The binder covered a patch on an ATP-binding protein from Bacteroidota where a helix lies beside a strand. The helix presents a phenylalanine and an isoleucine among several acidic side chains. The binder was a nanobody, and its residues are numbered sequentially rather than by an antibody scheme. All structures and binding effects described here were predicted by computer, not measured at the bench.

Target sequence: MTRDQLDNLISQGEHTRLEFKRQLSAADRIARTLAAFANTSGGTILIGVADNGKIVGVSSEFREIEKIEKATDQLVEPALLVSYETITPDGRIVLIINVKESDEKPHYLVDEAGKRTIYIRAKDKSVPTSKLIITPDMATTELLRSPMARTLIQYLRKNDHITADKFAKLINISDYRAGKLLRQLAERGLLMLIDKPRPVRYSLKLTD

Starting nanobody, the initial running best: EVQLVESGGGLVQAGGSLRLSCVASGITLDRSFNAWYRQPPGNERDWVATILRTYTKYADSVKGRFTVSRDNAKNTLYLQMNSLEPEDTATYYCWDSSKDIWGQGTLVTVSS

Folding the sequences together gives this model.
């Protein structure tokens, strides 16, 4: 990775596929984000970058990598493999972690009590859900031409998620039909279903 | 009980190649950092290369000439050394981060 490529990533800000961390706190916190990327559309973590995009660097990429290896091996099931690289702008080490969208979904976060939780990306956050809708790759171009889908996408660019009753109001249909349509869009790979906490809501799978 | 044993050192001519091995026992080298260090005669121990799975990092003096690798099935760390120079003459040590342990070292002598 070049300095120009790093600066381009930072200029995007955090989103569904990009997260900044000054440093990693605990393995369980990073495990949520790694699993959420793997369960959604993949992503990149920049460690040594503050929330405002300032490059602050890490003191030891080795200690950060050890936390990630613990997270991906011990706290996520199936285990994850991620890729690492570093760049050292102005003597400050930035650790870059790349996570591919997994072929072995769902990945569960397993806590000390053995409780299993699915995390997904919703905008710039990693959120729990009780199930993951797994879809094959599909052409989404025709879905995006629908006036209904355009209205939904416009709303979700400004809001983290949507419920059936809100969507019903936006496009002037019943709550029942709105819920059915949202579920169908999730099954077609446009949306991610979130059912924790209730009520059920949906977020965009991809931001762009 | 936990042990690292280096091998593969010896005398080699400048421009030649050598492959060092480090066999671990009592520990699995799966998800720990492993590294090679070297100590030239009369000098301090210098870092050479580090590996954790696909992540590798090299000292500037060996970049492009040395390759660190690991065979998890054999629980063995390797250092492939190509285009050897007399300045590469040293005792080479392997290291494991999980137990902070060192091997006994293997001597590499590069003649001009």
């Amino acid at each position: 990775m070049t300095r120009d490529q790093l600066d381009n990533l930072i200029s995007q800000g955090e989103h569904t596929r990009l997260e900044f961390k000054r440093q990693l706190s605990a393995a369980d916190r990073i495990a949520r984000t790694l699993a959420a990327f793997a369960n959604t559309s993949g992503g990149t973590i920049l460690i040594g970058v503050a929330d405002n995009g300032k490059i602050v660097g890490v003191s030891s990429e080795f200690r950060e990598i050890e936390k990630i290896e613990k997270a991906t091996d011990q706290l996520v099931e199936p285990a994850l493999l991620v890729s690492y690289e570093t760049i050292t702008p102005d003597g400050r080490i930035v650790l870059i972690i790349n996570v591919k969208e997994s072929d072995e979904k769902p990945h569960y976060l397993v806590d000390e009590a053995g409780k299993r939780t699915i995390y997904i990306r919703a905008k710039d956050k990693s959120v729990p859900t009780s199930k993951l809708i797994i879809t094959p790759d599909m052409a989404t171009t025709e879905l995006l031409r629908s006036p209904m889908a355009r209205t939904l996408i416009q709303y979700l660019r400004k809001n983290d998620h949507i419920t059936a009753d809100k969507f019903a109001k936006l496009i002037n249909i019943s709550d029942y039909r709105a819920g059915k349509l949202l579920r169908q869009l999730a099954e077609r790979g446009l949306l991610m279903l979130i059912d924790k906490p209730r009520p059920v809501r949906y977020s965009l799978k991809l931001t762009d | 009980e936990v042990q690292l044993v280096e091998s593969g050192g010896g005398l080699v001519q400048a421009g030649g190649s050598l492959r060092l091995s480090c066999v671990a026992s009592g520990i699995t080298l799966d998800r720990s950092f492993n590294a090679w260090y070297r100590q030239p005669p009369g000098n301090e121990r210098d870092w050479v290369a580090t590996i954790l799975r696909t992540y590798t990092k090299y000292a500037d003096s060996v970049k492009g000439r040395f390759t660190v690798s690991r065979d998890n099935a054999k629980n063995t760390l390797y250092l492939q050394m190509n285009s050897l120079e007399p300045e590469d003459t040293a005792t080479y040590y392997c290291w494991d981060s999980s137990k902070d342990i060192w091997g006994q070292g293997t001597l590499v002598t590069v003649s001009s």

## Mutant 1: D30R

Binder Asp30, in CDR1, had no lasting contact with the target. Changing it to arginine ranked far worse than the starting design. The mutant could not be placed reliably, so contacts did not explain why a positive charge fared badly near this acidic surface.

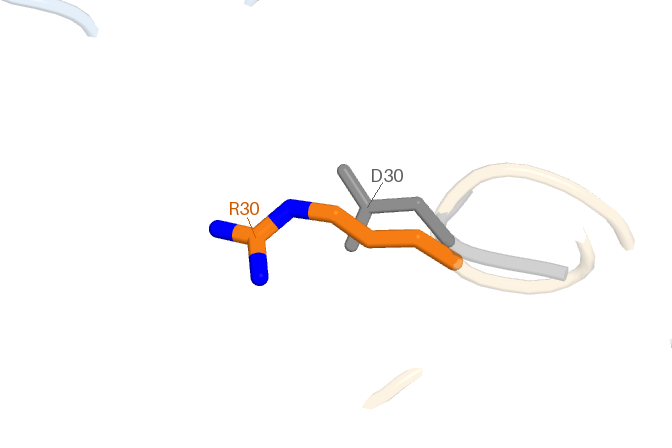
D30R overlaid on the earlier pose, with the old side chain gray and the new one orange; target residues, blue in other close-ups, are too distant to appear. Dashes in these pictures mark polar contacts in a single prediction; the text counts only contacts that most of the models share.

## Mutant 2: T50D/Y55F

In the binder's CDR2, Thr50 lay against target Phe62, while Tyr55 hydrogen-bonded to target Glu61 and touched Phe62, Ile65, Tyr84 and Thr86. The pair of substitutions ranked much worse, and no dependable complex emerged. A carboxylate beside a phenyl ring, the loss of the tyrosine hydroxyl, or both may have been responsible.

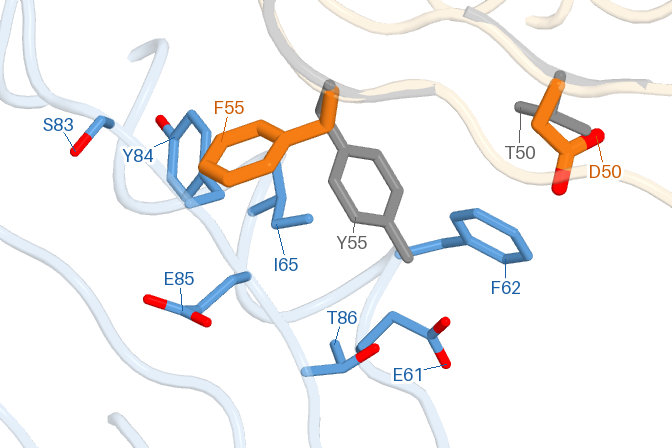
T50D/Y55F overlaid on the earlier pose, near target Glu61, Phe62, Ile65 and Ser83 to Thr86.

## Mutant 3: T50A

Binder Thr50, the neighbor of target Phe62, was trimmed to alanine. This ranked far worse than the running best. With the placement uncertain, the cause stayed unclear.

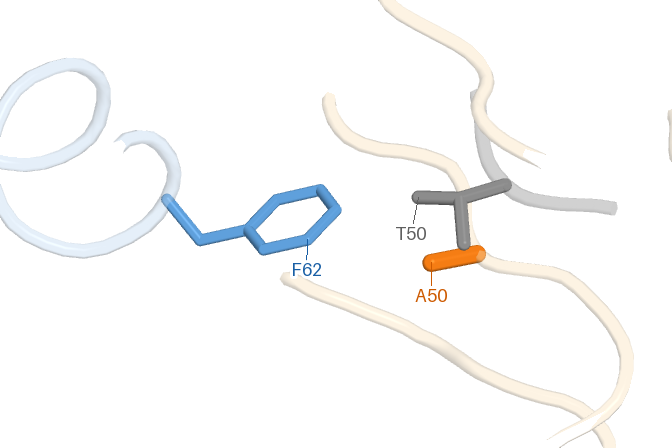
T50A beside target Phe62.

## Mutant 4: R53G

Binder Arg53, in CDR2, formed a salt bridge with target Glu69 and rested against both it and Leu81. With glycine there, the design ranked much worse and had no trustworthy pose. Removing the side chain probably left Glu69 without one of its polar partners and may have loosened the loop.

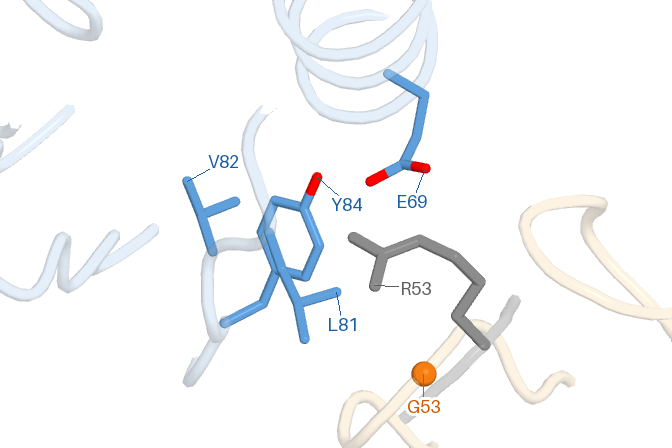
R53G with target Glu69, Leu81, Val82 and Tyr84.

## Mutant 5: D30R/T50A/L52I

Two earlier substitutions were joined by one at binder Leu52, a CDR2 residue touching target Ile65 and Glu69. Binder Asp30 had no steady partner, and Thr50 met target Phe62. The combination ranked better and became the running best.

Binder Arg30 made a salt bridge with target Asp73, Ala50 still touched target Phe62, and Ile52 lay across target Phe62, Ile65 and Glu66. Neighbors shifted too: binder Tyr55 gained a hydrogen bond to target Thr86 but left Tyr84, and binder Phe33 drew away from target Ile65 and Glu66. Since D30R and T50A had each ranked far worse alone, context mattered. Isoleucine may have reseated the binder in a way that suited them, but L52I was never tested alone.

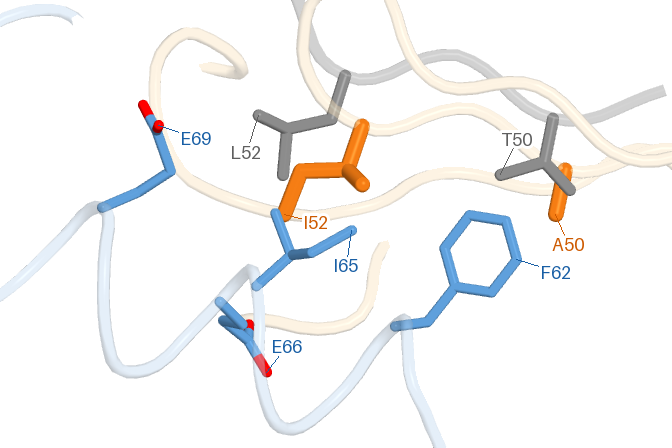
T50A and L52I against target Phe62, Ile65, Glu66 and Glu69.

## Mutant 6: F33Y/R53L/S97Q

Binder Phe33, in CDR1, touched target Phe62 and Arg63. Binder Arg53 bonded to target Glu69 and the Val82 backbone, and Ser97 in CDR3 hydrogen-bonded to target Glu66. Replacing all three ranked far worse, leaving the complex poorly defined. Leucine cannot hydrogen-bond to Glu69, and the other two side chains grew, but their effects could not be separated.

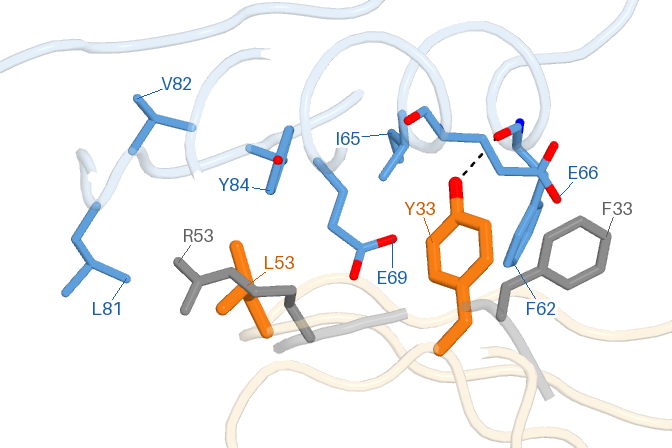
F33Y and R53L, with target residues including Phe62, Glu66, Glu69 and Val82.

## Mutant 7: Y55D

Binder Tyr55 hydrogen-bonded to target Glu61 and Thr86, with its ring against Phe62 and Ile65. Aspartate in its place ranked much worse. No reliable pose was found, but the substitution likely gave up the ring's packing while bringing a negative charge near Glu61.

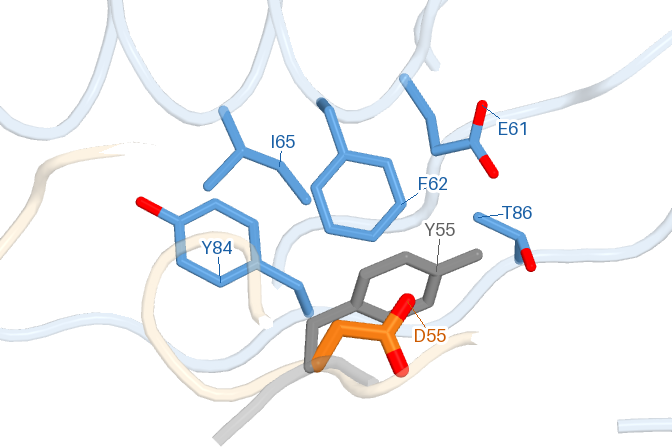
Y55D overlaid on the earlier pose, among target Glu61, Phe62, Ile65, Tyr84 and Thr86.

## Mutant 8: S98F

Binder Ser98, in CDR3, only grazed target Glu66. The phenylalanine mutant ranked worse. Its ring found no stable partner, and although binder Ile52 and Tyr55 packed more widely, binder Arg31 lost its salt bridge to target Asp73. That loss, or an unused hydrophobic ring, may explain the decline.

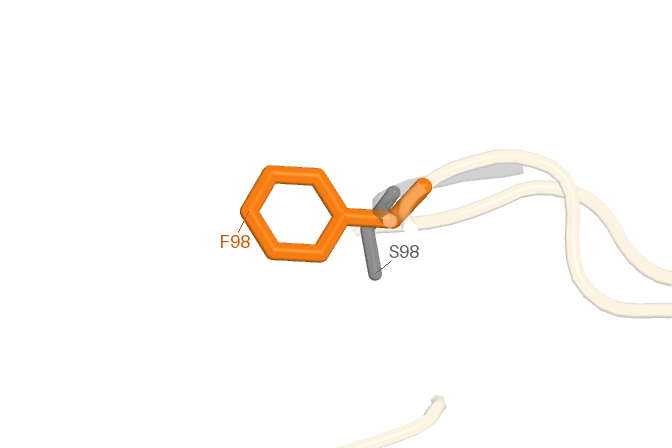
S98F, with no target residue near enough to draw.

## Mutant 9: Y55L/K57E/S97T

In the binder's CDR2, Tyr55 hydrogen-bonded to target Glu61 and Lys57 formed a salt bridge with it, while binder Ser97 bonded to target Glu66. This mutant ranked far worse and could not be positioned with confidence. Glu61 would have lost those polar partners and faced a like charge, a plausible cause, though no substitution was isolated.

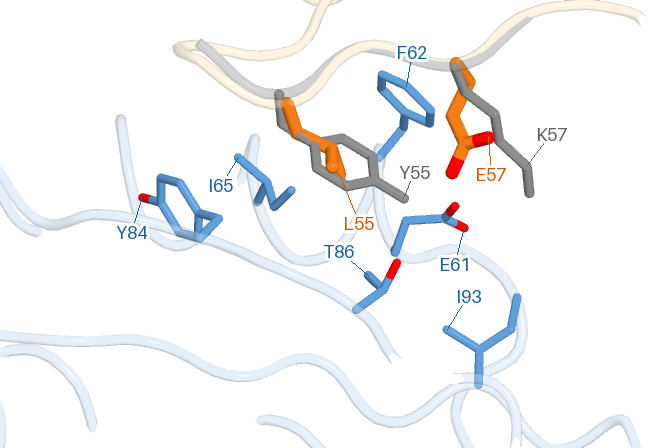
Y55L and K57E overlaid on the earlier pose, with target residues including Glu61, Phe62, Thr86 and Ile93.

## Mutant 10: F33I/A50T/I52L

Binder Phe33 became isoleucine, and Ala50 and Ile52 reverted to their starting identities. All three had touched target Phe62. The result ranked much worse, with no dependable pose. Reshaping them together may have spoiled the fit around that ring.

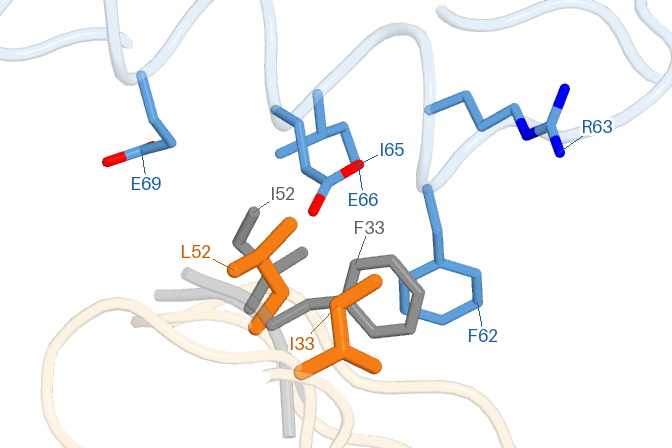
F33I and I52L facing target Phe62, Arg63, Ile65, Glu66 and Glu69.

## Mutant 11: R53S/Y55W

Binder Arg53 reached target Glu69, Leu81 and Val82, while binder Tyr55 linked target Glu61 and Thr86. Serine and tryptophan at these positions ranked worse. Ser53 hydrogen-bonded to Glu69, and Trp55 covered much the same surface as tyrosine but without its hydrogen bonds. Keeping a polar contact and an aromatic ring perhaps limited the damage.

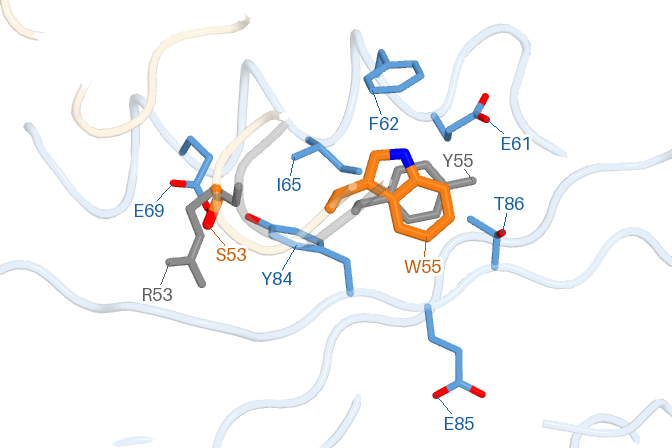
R53S/Y55W with target Glu61, Phe62, Ile65, Glu69 and Tyr84 to Thr86.

## Mutant 12: F33I

This time only binder Phe33, which touched target Phe62 and Arg63, was changed. Isoleucine ranked better and joined the running best. It kept the Phe62 contact and met target Glu66 in place of Arg63, suggesting that a smaller branched side chain fitted the helix more comfortably. The result also pointed to the reversions at positions 50 and 52 as the likely trouble in mutant 10.

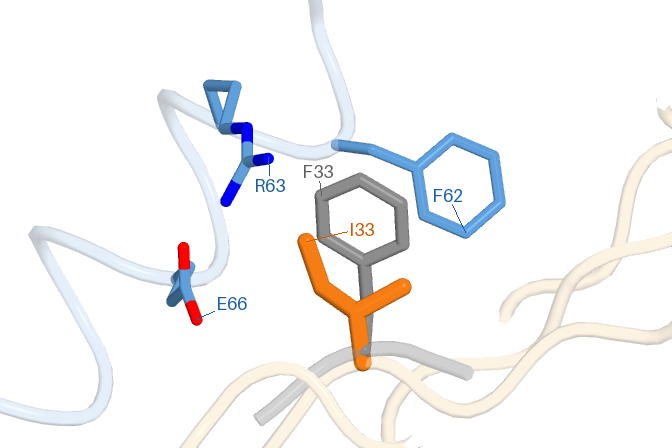
F33I next to target Phe62, Arg63 and Glu66.

## Mutant 13: R31Q/I33V/Y55S

Binder Arg31, in CDR1, formed salt bridges with target Glu69 and Asp73 and hydrogen-bonded to Thr72 and the Glu69 and Leu80 backbones. Binder Ile33 touched target Phe62 and Glu66, and binder Tyr55 spanned helix and strand. Together the substitutions ranked far worse, and the pose became uncertain. Losing the tyrosine was a likely contributor, given mutant 7, but the other changes could not be cleared.

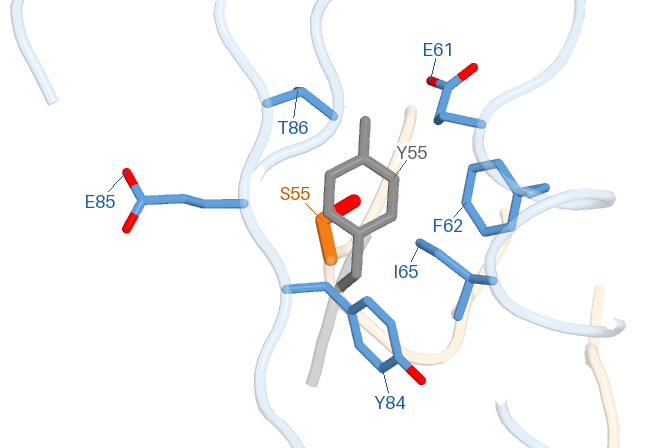
Y55S overlaid on the earlier pose, by target Glu61, Phe62, Ile65 and Tyr84 to Thr86.

## Mutant 14: R31L/R53Q

Binder Arg31 and Arg53 both formed salt bridges with target Glu69, and Arg31 also paired with target Asp73. Exchanging them for leucine and glutamine ranked better, and both substitutions were carried forward.

Leu31 lay against Glu69 and Asp73, while Gln53 hydrogen-bonded to Glu69. The contacts did not readily explain the gain, since salt bridges were lost. Exposed ion pairs often contribute little, however, and shorter side chains may have cost less to hold in place.

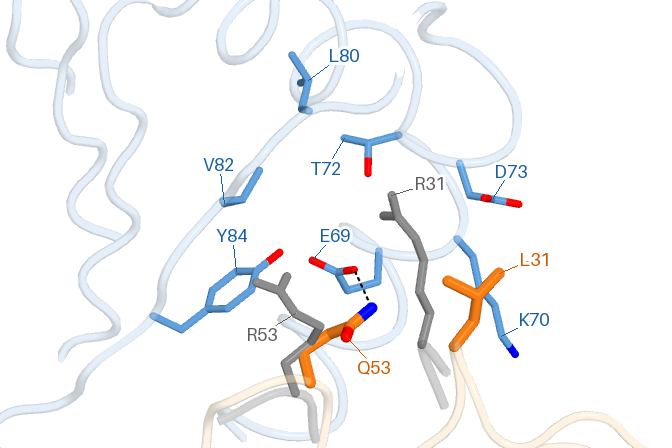
R31L/R53Q, with target residues including Glu69, Thr72, Asp73, Leu80 and Val82.

## Mutant 15: Y55R/S97R

Arginine replaced binder Tyr55, which hydrogen-bonded to target Glu61 and Thr86, and binder Ser97, the partner of target Glu66. The mutant ranked much worse than the running best and gave no reliable complex. Positive charge near the glutamates apparently could not make up for the fit of the original side chains.

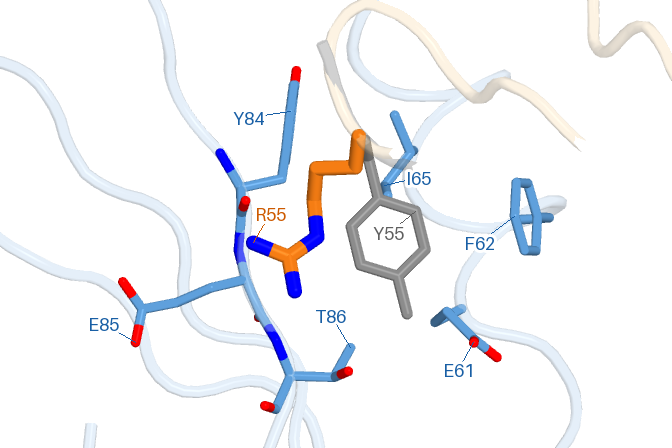
Y55R overlaid on the earlier pose, alongside target Glu61, Phe62, Ile65 and Tyr84 to Thr86.

## The final design

The best design overall was mutant 14, carrying D30R/R31L/F33I/T50A/L52I/R53Q. It ranked far better than the start, and its interface was predicted with confidence.

Final sequence: EVQLVESGGGLVQAGGSLRLSCVASGITLRLSINAWYRQPPGNERDWVAAIIQTYTKYADSVKGRFTVSRDNAKNTLYLQMNSLEPEDTATYYCWDSSKDIWGQGTLVTVSS

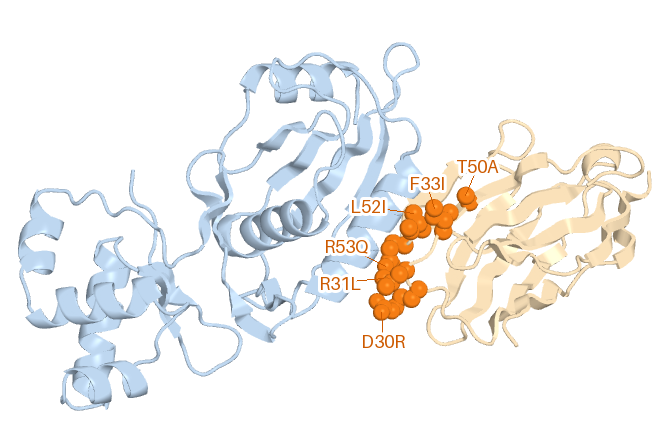
The whole final complex, with the target pale blue, the binder pale orange and side chains that differ from the start as orange spheres.

## What this target wants

The predictions favored compact nonpolar side chains around target Phe62, with Ile33, Ala50 and Ile52 on the binder. Ala50 and Arg30, the partner of target Asp73, were favored only as a set with Ile52.

They also favored tyrosine at binder position 55, where it spanned helix and strand and hydrogen-bonded to target Glu61 and Thr86. Every mutant that replaced it ranked worse, although only Y55D did so in isolation. The best design paired the target's glutamates with polar binder residues: Lys57 with Glu61, Ser97 with Glu66 and Gln53 with Glu69. Positions 57 and 97 were never changed alone, so their needs were less certain.

The predictions argued against acidic residues in the binder's CDR2 near target Glu61 and Phe62, a residue at binder position 53 with no hydrogen-bonding side chain, and a bulky ring at position 98. Despite the acidic surface, positive charge was no general remedy, as neutral Leu31 and Gln53 together ranked better than the arginines they replaced.